# Nanobody page: bacteriocin immunity protein from Lactobacillus

Target, bacteriocin immunity protein (possibly one domain of it): MQWAIFSNFLQKNRQESDRARTQQILKNFYASFFSDIYNERNISRYKPLRDAIALVLGRFDSGDHPMEYAAKLALYLPAKASLNRLRFTKEQQGWLKELSRLTRQVSLNFVYLSPLDSISQFSL
Starting nanobody (VHH): QVQLQESGGGLVQPGGSLRLSCAASGTISKYDMLGWYRQAPGKERELVASILDPSVIKYAESVEGRFTISRDNVKNTLYLQMNSLKPEDTAMYYCRDYFSDSWGQGTQVTVSS

Folding the sequences together gives this model.
Amino acid sequence: MQWAIFSNFLQKNRQESDRARTQQILKNFYASFFSDIYNERNISRYKPLRDAIALVLGRFDSGDHPMEYAAKLALYLPAKASLNRLRFTKEQQGWLKELSRLTRQVSLNFVYLSPLDSISQFSL
Amino acid sequence: QVQLQESGGGLVQPGGSLRLSCAASGTISKYDMLGWYRQAPGKERELVASILDPSVIKYAESVEGRFTISRDNVKNTLYLQMNSLKPEDTAMYYCRDYFSDSWGQGTQVTVSS
């Protein structure tokens, strides 16, 4: 009993830490799309990625399945970048790698409602 | 369209402090990134600080430790607290909303003995 209570406490602390780190990574990733390397010529192809991150940040604010949406986002971002032939900066690649690590154990049943590369999966 | 108005500039001695404000007249989302830029005579406009929220802030190396950027999403106002001012901080200071690419008209900061 004492071991089970201690084990549950550690699991809750890890989940809360992972959620906070995930949110911070998404904020940094989102903000990076406002850097000087983006201009009117290239930004339109990156906007779906940026806007998807903002939609998921909205789920963290409301508490509506934030980690499940982050897990879908971890699949969406590289898929969309590949289809649009986009490149990430070294920092963005690091954030994507960390996002994937933080969300790999999250259930993806929620993601079956939309195509992998569709931004609509993050709406509503 | 967001309209931005800076205030709080002025003349100050080296080592002094000023607080700049930037009031927005349009809707500003908490996910609109905001920033302060400055332009000294004969130089290009440069980033001073930018903020999404307190956990996502960037400072120019030349002002880090002396300047503090903050925002009040209820008042739709961006702030820049400038401490330990130096003559090289003399410039016109501009507020920017990155999402709409809107700029204010600027407020002059002059640091001289």

Immunity proteins of this kind protect bacteria from bacteriocins, often the ones they make themselves. Residues are numbered sequentially along each chain shown, not by an antibody scheme. All structures here are computed models, and each stated effect on binding comes from a calculation on the interface, not from a laboratory measurement.

## The site and the starting interface

The site on the target is mostly helical. Q24, K27, N28, Y30, A31 and F34 line one stretch, and R50, A54, L57, G58 and D61 another, with E40 on a loop nearby. It mixes greasy surface (Y30, A31, F34, L57) with charges of both signs (K27 and R50 positive, D61 and E40 negative).

In the starting model, all three binder loops took part. In CDR1, K30 formed a salt bridge with target D61, Y31 lay against Y30 and L57, and M33 sat on A31 and F34. In CDR2, L52 covered K27 and Y30, D53 paired with K27, S55 hydrogen-bonded to Q24, and V56 rested on K27. In CDR3, Y98 and F99 both leaned on F34, and F99 also touched R50.

## CDR1, position 31

The first candidate carried Y31W. Its predicted effect was neutral, and the starting design remained the best design so far. Y31 had used its backbone to hydrogen-bond to target Y30 and its side chain to hydrogen-bond to D61, while packing on Y30 and L57. W31 kept both hydrogen bonds but moved its packing to K27, L57 and D61. One large aromatic had replaced another, which may be why little changed overall.

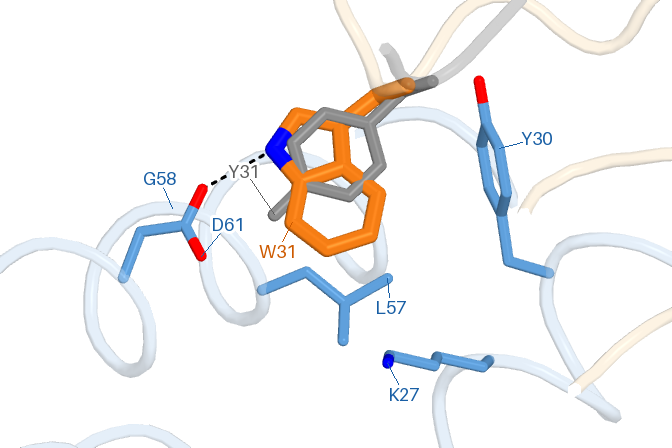
Close-up of Y31W near target residues K27, Y30, L57, G58 and D61, with the old side chain gray, the new one orange and the target's residues blue. These views use one predicted model apiece and draw its polar contacts as dashes; a bond that most other predictions lack is treated as absent in the text.

## CDR2, positions 52, 53 and 55

The next candidate put D53K into the starting design. The substitution was expected to hurt binding badly, so it was dropped. D53 is the CDR2 residue that pairs with K27 of the target, through both a salt bridge and packing. With K53 the model did not settle on a reliable placement, so no new contacts can be read. The likely problem is charge: a lysine here would face another lysine.

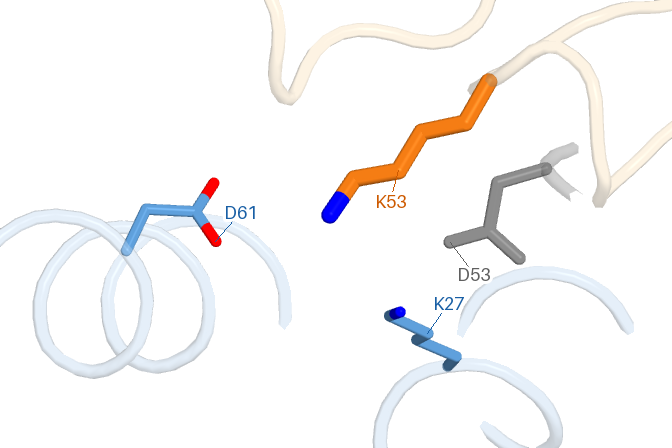
Close-up of D53K beside target residues K27 and D61.

L52V was then tried on the same starting design. The modelled interface deteriorated sharply, and the substitution was not kept. L52 had spread over K27 and Y30 of the target, and the valine version gave no dependable docked arrangement. Valine is shorter than leucine, so it probably fills this spot less well.

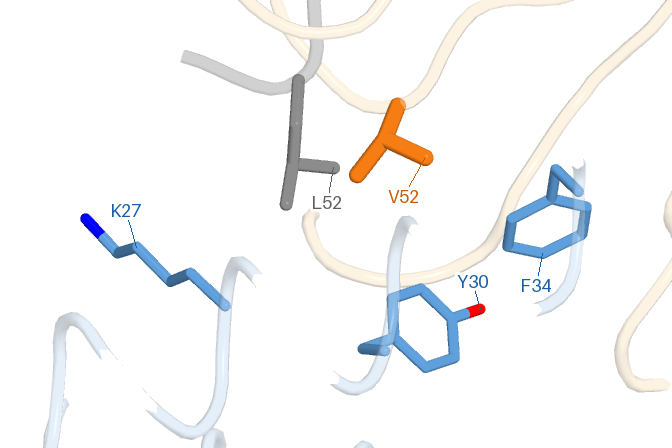
Close-up of L52V with target residues K27, Y30 and F34.

L52I tested the same position with a side chain as large as leucine's. Again the predicted effect was strongly negative, and the starting design stood. The model could not place this variant with confidence either, so the contacts L52 made with K27 and Y30 have no counterpart to compare. Since isoleucine matches leucine in size and greasiness, the shape of the side chain may matter here as well as its bulk.

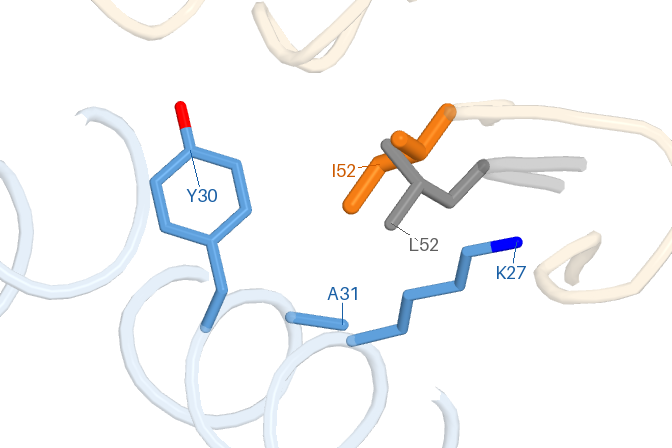
Close-up of L52I with target residues K27, Y30 and A31.

S55N moved along CDR2 to the residue facing target Q24. It was expected to hurt binding badly and was not carried forward. S55 had hydrogen-bonded to Q24 twice over, once through its backbone and once through its side chain. No trustworthy pose emerged for N55. Asparagine is also polar, so its larger size is a more plausible culprit than any loss of polarity.

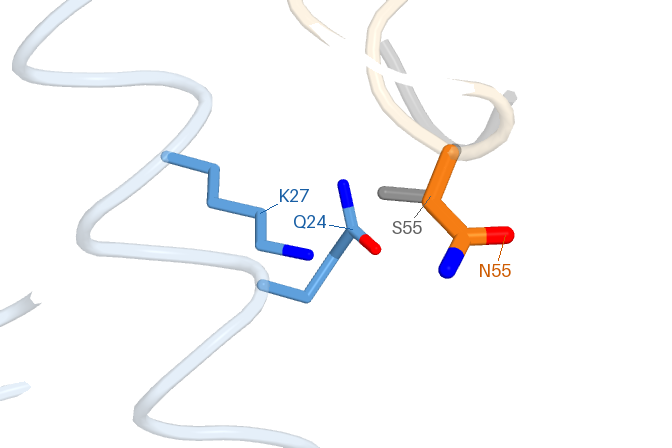
Close-up of S55N beside target residues Q24 and K27.

S55R placed a much longer, positively charged side chain at the same point. The modelled interface deteriorated severely, leaving the starting design in front. As with asparagine, the docked position was too uncertain to show what became of the bonds to Q24. Arginine's bulk is a likely obstacle, and its charge, with K27 close by, may add to it.

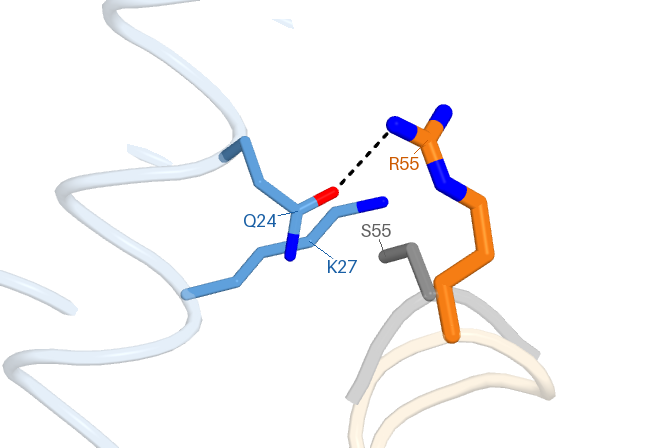
Close-up of S55R beside target residues Q24 and K27.

## CDR1, position 33

M33D returned to CDR1, still on the starting design. The predicted effect was strongly negative, and the substitution was set aside. M33 had rested on A31 and F34, a greasy part of the target. The model found no firm placement for the aspartate variant. A negative charge has little to gain against such a surface, which probably counts against it.

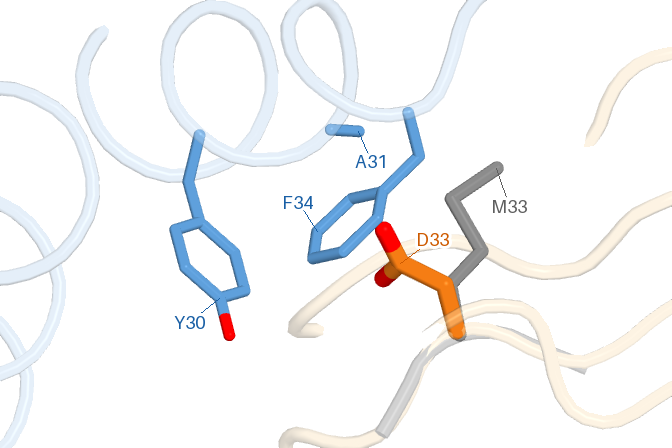
Close-up of M33D, laid onto the earlier design's pose, with target residues Y30, A31 and F34.

M33F kept the position greasy but made it aromatic. It too was expected to hurt, though less drastically than the aspartate, and the starting design was retained. Once more the pose was unreliable, so the fate of the packing on A31 and F34 is unknown. Phenylalanine is hydrophobic, so polarity cannot be the fault; its rigid ring may simply fit less well than the flexible methionine.

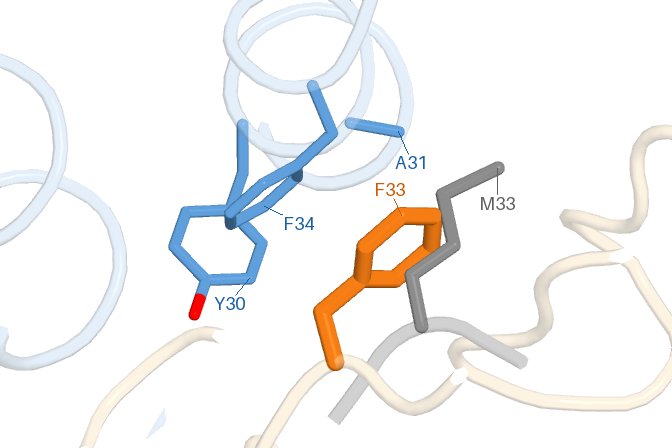
Close-up of M33F with target residues Y30, A31 and F34.

## CDR3, positions 98 and 99

F99K exchanged a CDR3 aromatic for a lysine in the starting design. The modelled interface improved greatly, and F99K became part of the best design so far. F99 had packed on F34 and R50 of the target, whereas K99 did no more than graze F34. The listed contacts therefore do not explain the gain: they became fewer, and a lysine near R50 has no obvious charge advantage.

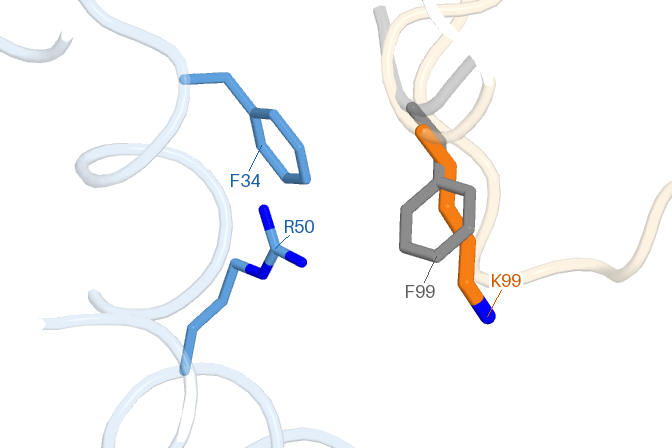
Close-up of F99K beside target residues F34 and R50.

Y98K was added to the design already carrying K99. It was expected to help further, by a plain margin, and F99K/Y98K became the best design so far. Y98 had packed on F34. K98 still did, and its side chain also hydrogen-bonded to the backbone of F34. Elsewhere, Y31 gained a side-chain hydrogen bond to the backbone of G58, and K99 now packed on F34. A long, polar side chain that can still lie along F34 may suit this position better than an aromatic ring, but the model does not show which of these changes mattered.

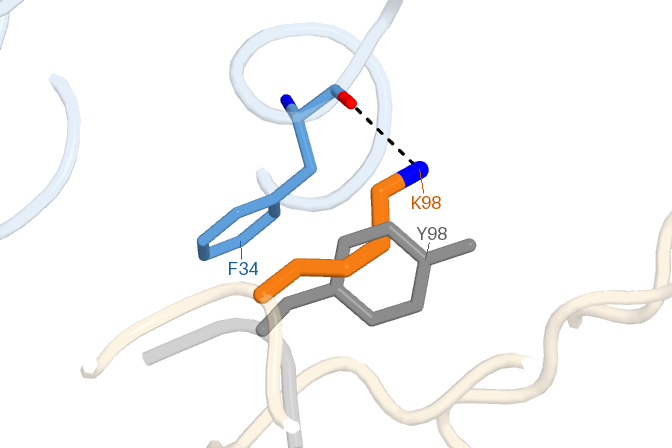
Close-up of Y98K beside target residue F34.

## CDR2 and CDR3, positions 55 and 100

S55L brought a greasy side chain to position 55, now with K98 and K99 in place. The predicted effect was strongly negative, so S55 was kept. This time the model did show the replacement: L55 packed on Q24 of the target, but both of the serine's hydrogen bonds were gone. Leucine cannot offer a side-chain hydrogen bond to the polar Q24, and it is bulkier than serine.

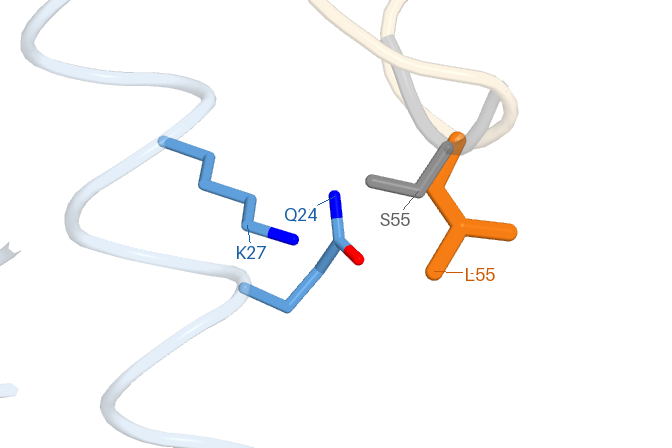
Close-up of S55L beside target residues Q24 and K27.

S100T lengthened a small polar residue in CDR3 by one methyl group. No real difference was predicted, and the substitution was not adopted. Neither S100 nor T100 held a lasting contact with the target, which fits the flat result.

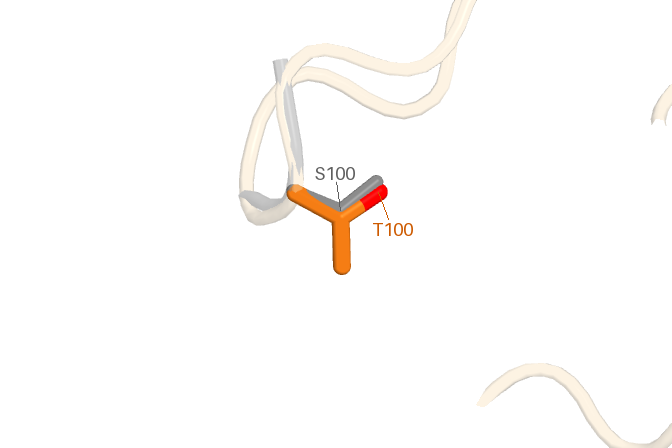
Close-up of S100T, with no target residue near enough to be drawn.

## CDR2 and CDR1, positions 55, 33 and 31

S55R was tried again, this time in the F99K/Y98K design. It was still expected to hurt, and the best design so far was unchanged. Here the arginine could be seen packing on Q24, without either of the hydrogen bonds that S55 makes. Contact alone evidently did not make up for the change, and the side chain's size remains the likeliest objection.

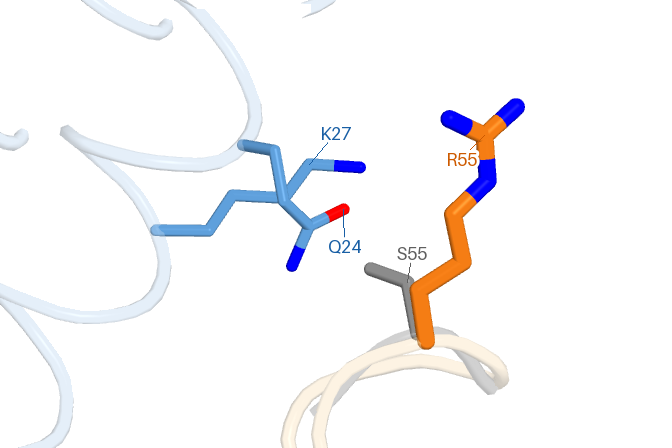
Close-up of S55R in the design carrying K98 and K99, with target residues Q24 and K27.

M33D also got a second test in this background. The modelled interface deteriorated again, and M33 stayed. D33 kept some packing on F34 but lost contact with A31. That agrees with the earlier inference that a charged side chain is a poor match for this greasy patch.

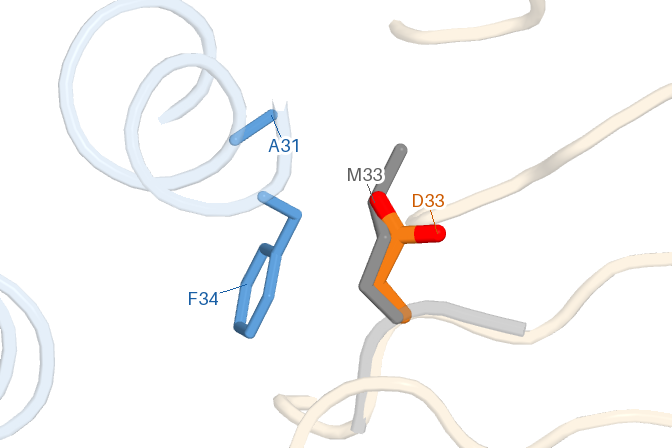
Close-up of M33D in the design carrying K98 and K99, with target residues A31 and F34.

Y31S cut the CDR1 tyrosine down to a small polar residue. Its predicted effect was close to nil, and Y31 was retained. S31 held on to the backbone hydrogen bond to Y30 and some packing there, but the contact with L57 and the side-chain hydrogen bonds to D61 and to the backbone of G58 disappeared. Since tryptophan had also made little difference, the side chain at position 31 seems to add little by itself. The backbone bond, present in all three versions, may matter more.

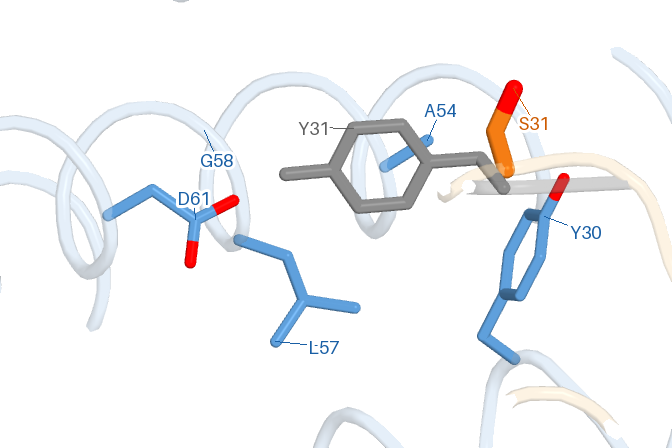
Close-up of Y31S with target residues Y30, A54, L57, G58 and D61.

## CDR3, position 98 revisited

K98Q replaced the new lysine with a neutral polar side chain. The modelled interface was neither better nor worse to any clear degree, so K98 was kept. Q98 still packed on F34 but lacked the lysine's hydrogen bond to that residue's backbone. Neither this bond nor the positive charge therefore looks essential to the prediction.

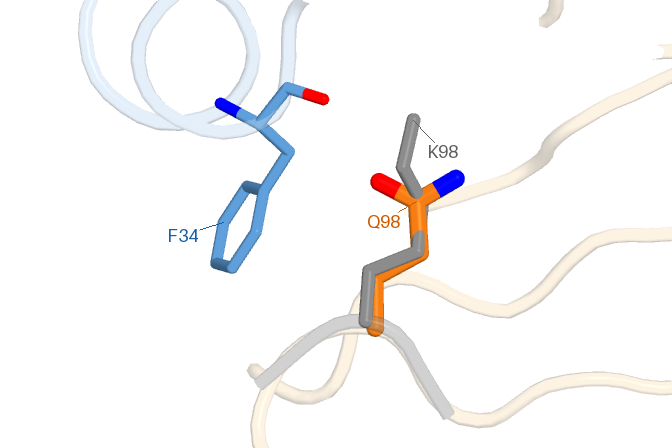
Close-up of K98Q beside target residue F34.

## The best design overall

The best design overall was F99K/Y98K, whose modelled interface was far better than that of the starting design.

Best design: QVQLQESGGGLVQPGGSLRLSCAASGTISKYDMLGWYRQAPGKERELVASILDPSVIKYAESVEGRFTISRDNVKNTLYLQMNSLKPEDTAMYYCRDKKSDSWGQGTQVTVSS

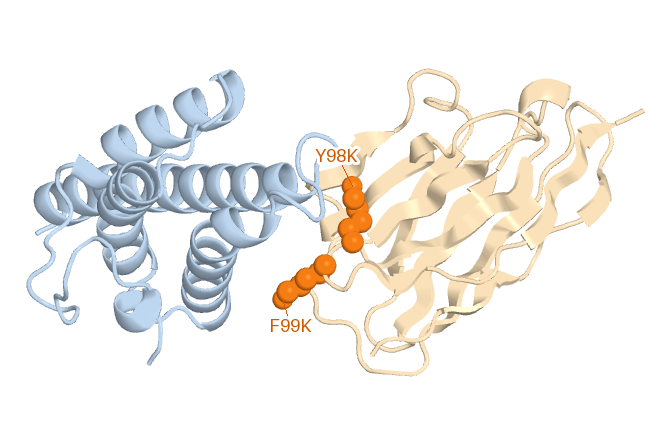
The whole complex, with the target pale blue, the binder pale orange, and the side chains that differ from the start, K98 and K99, as orange spheres.

## What this target wants from a binder

The predictions favor a CDR2 that stays close to the original. An acidic residue at 53 suits target K27, and a lysine there does not. Position 52 calls for leucine over Y30, since even valine and isoleucine were expected to fail. Position 55 wants a small serine facing Q24; asparagine, arginine and leucine were all predicted to be worse.

In CDR1, position 33 favors a flexible, greasy methionine against A31 and F34, rather than a charge or a rigid ring. Position 31 is tolerant, with tyrosine, tryptophan and serine nearly equal. K30 pairs with D61 in the model, a sensible match of charges, but no substitution tested it.

In CDR3, the predictions favor long, polar side chains over aromatics beside F34. At 98, lysine and glutamine did about equally well, though both were judged only with K99 present. At 99, lysine was the only replacement tried, and the reason for its large predicted gain remains open. One loose end is D101, which sits near E40 of the target with the same negative charge; no candidate explored a change there.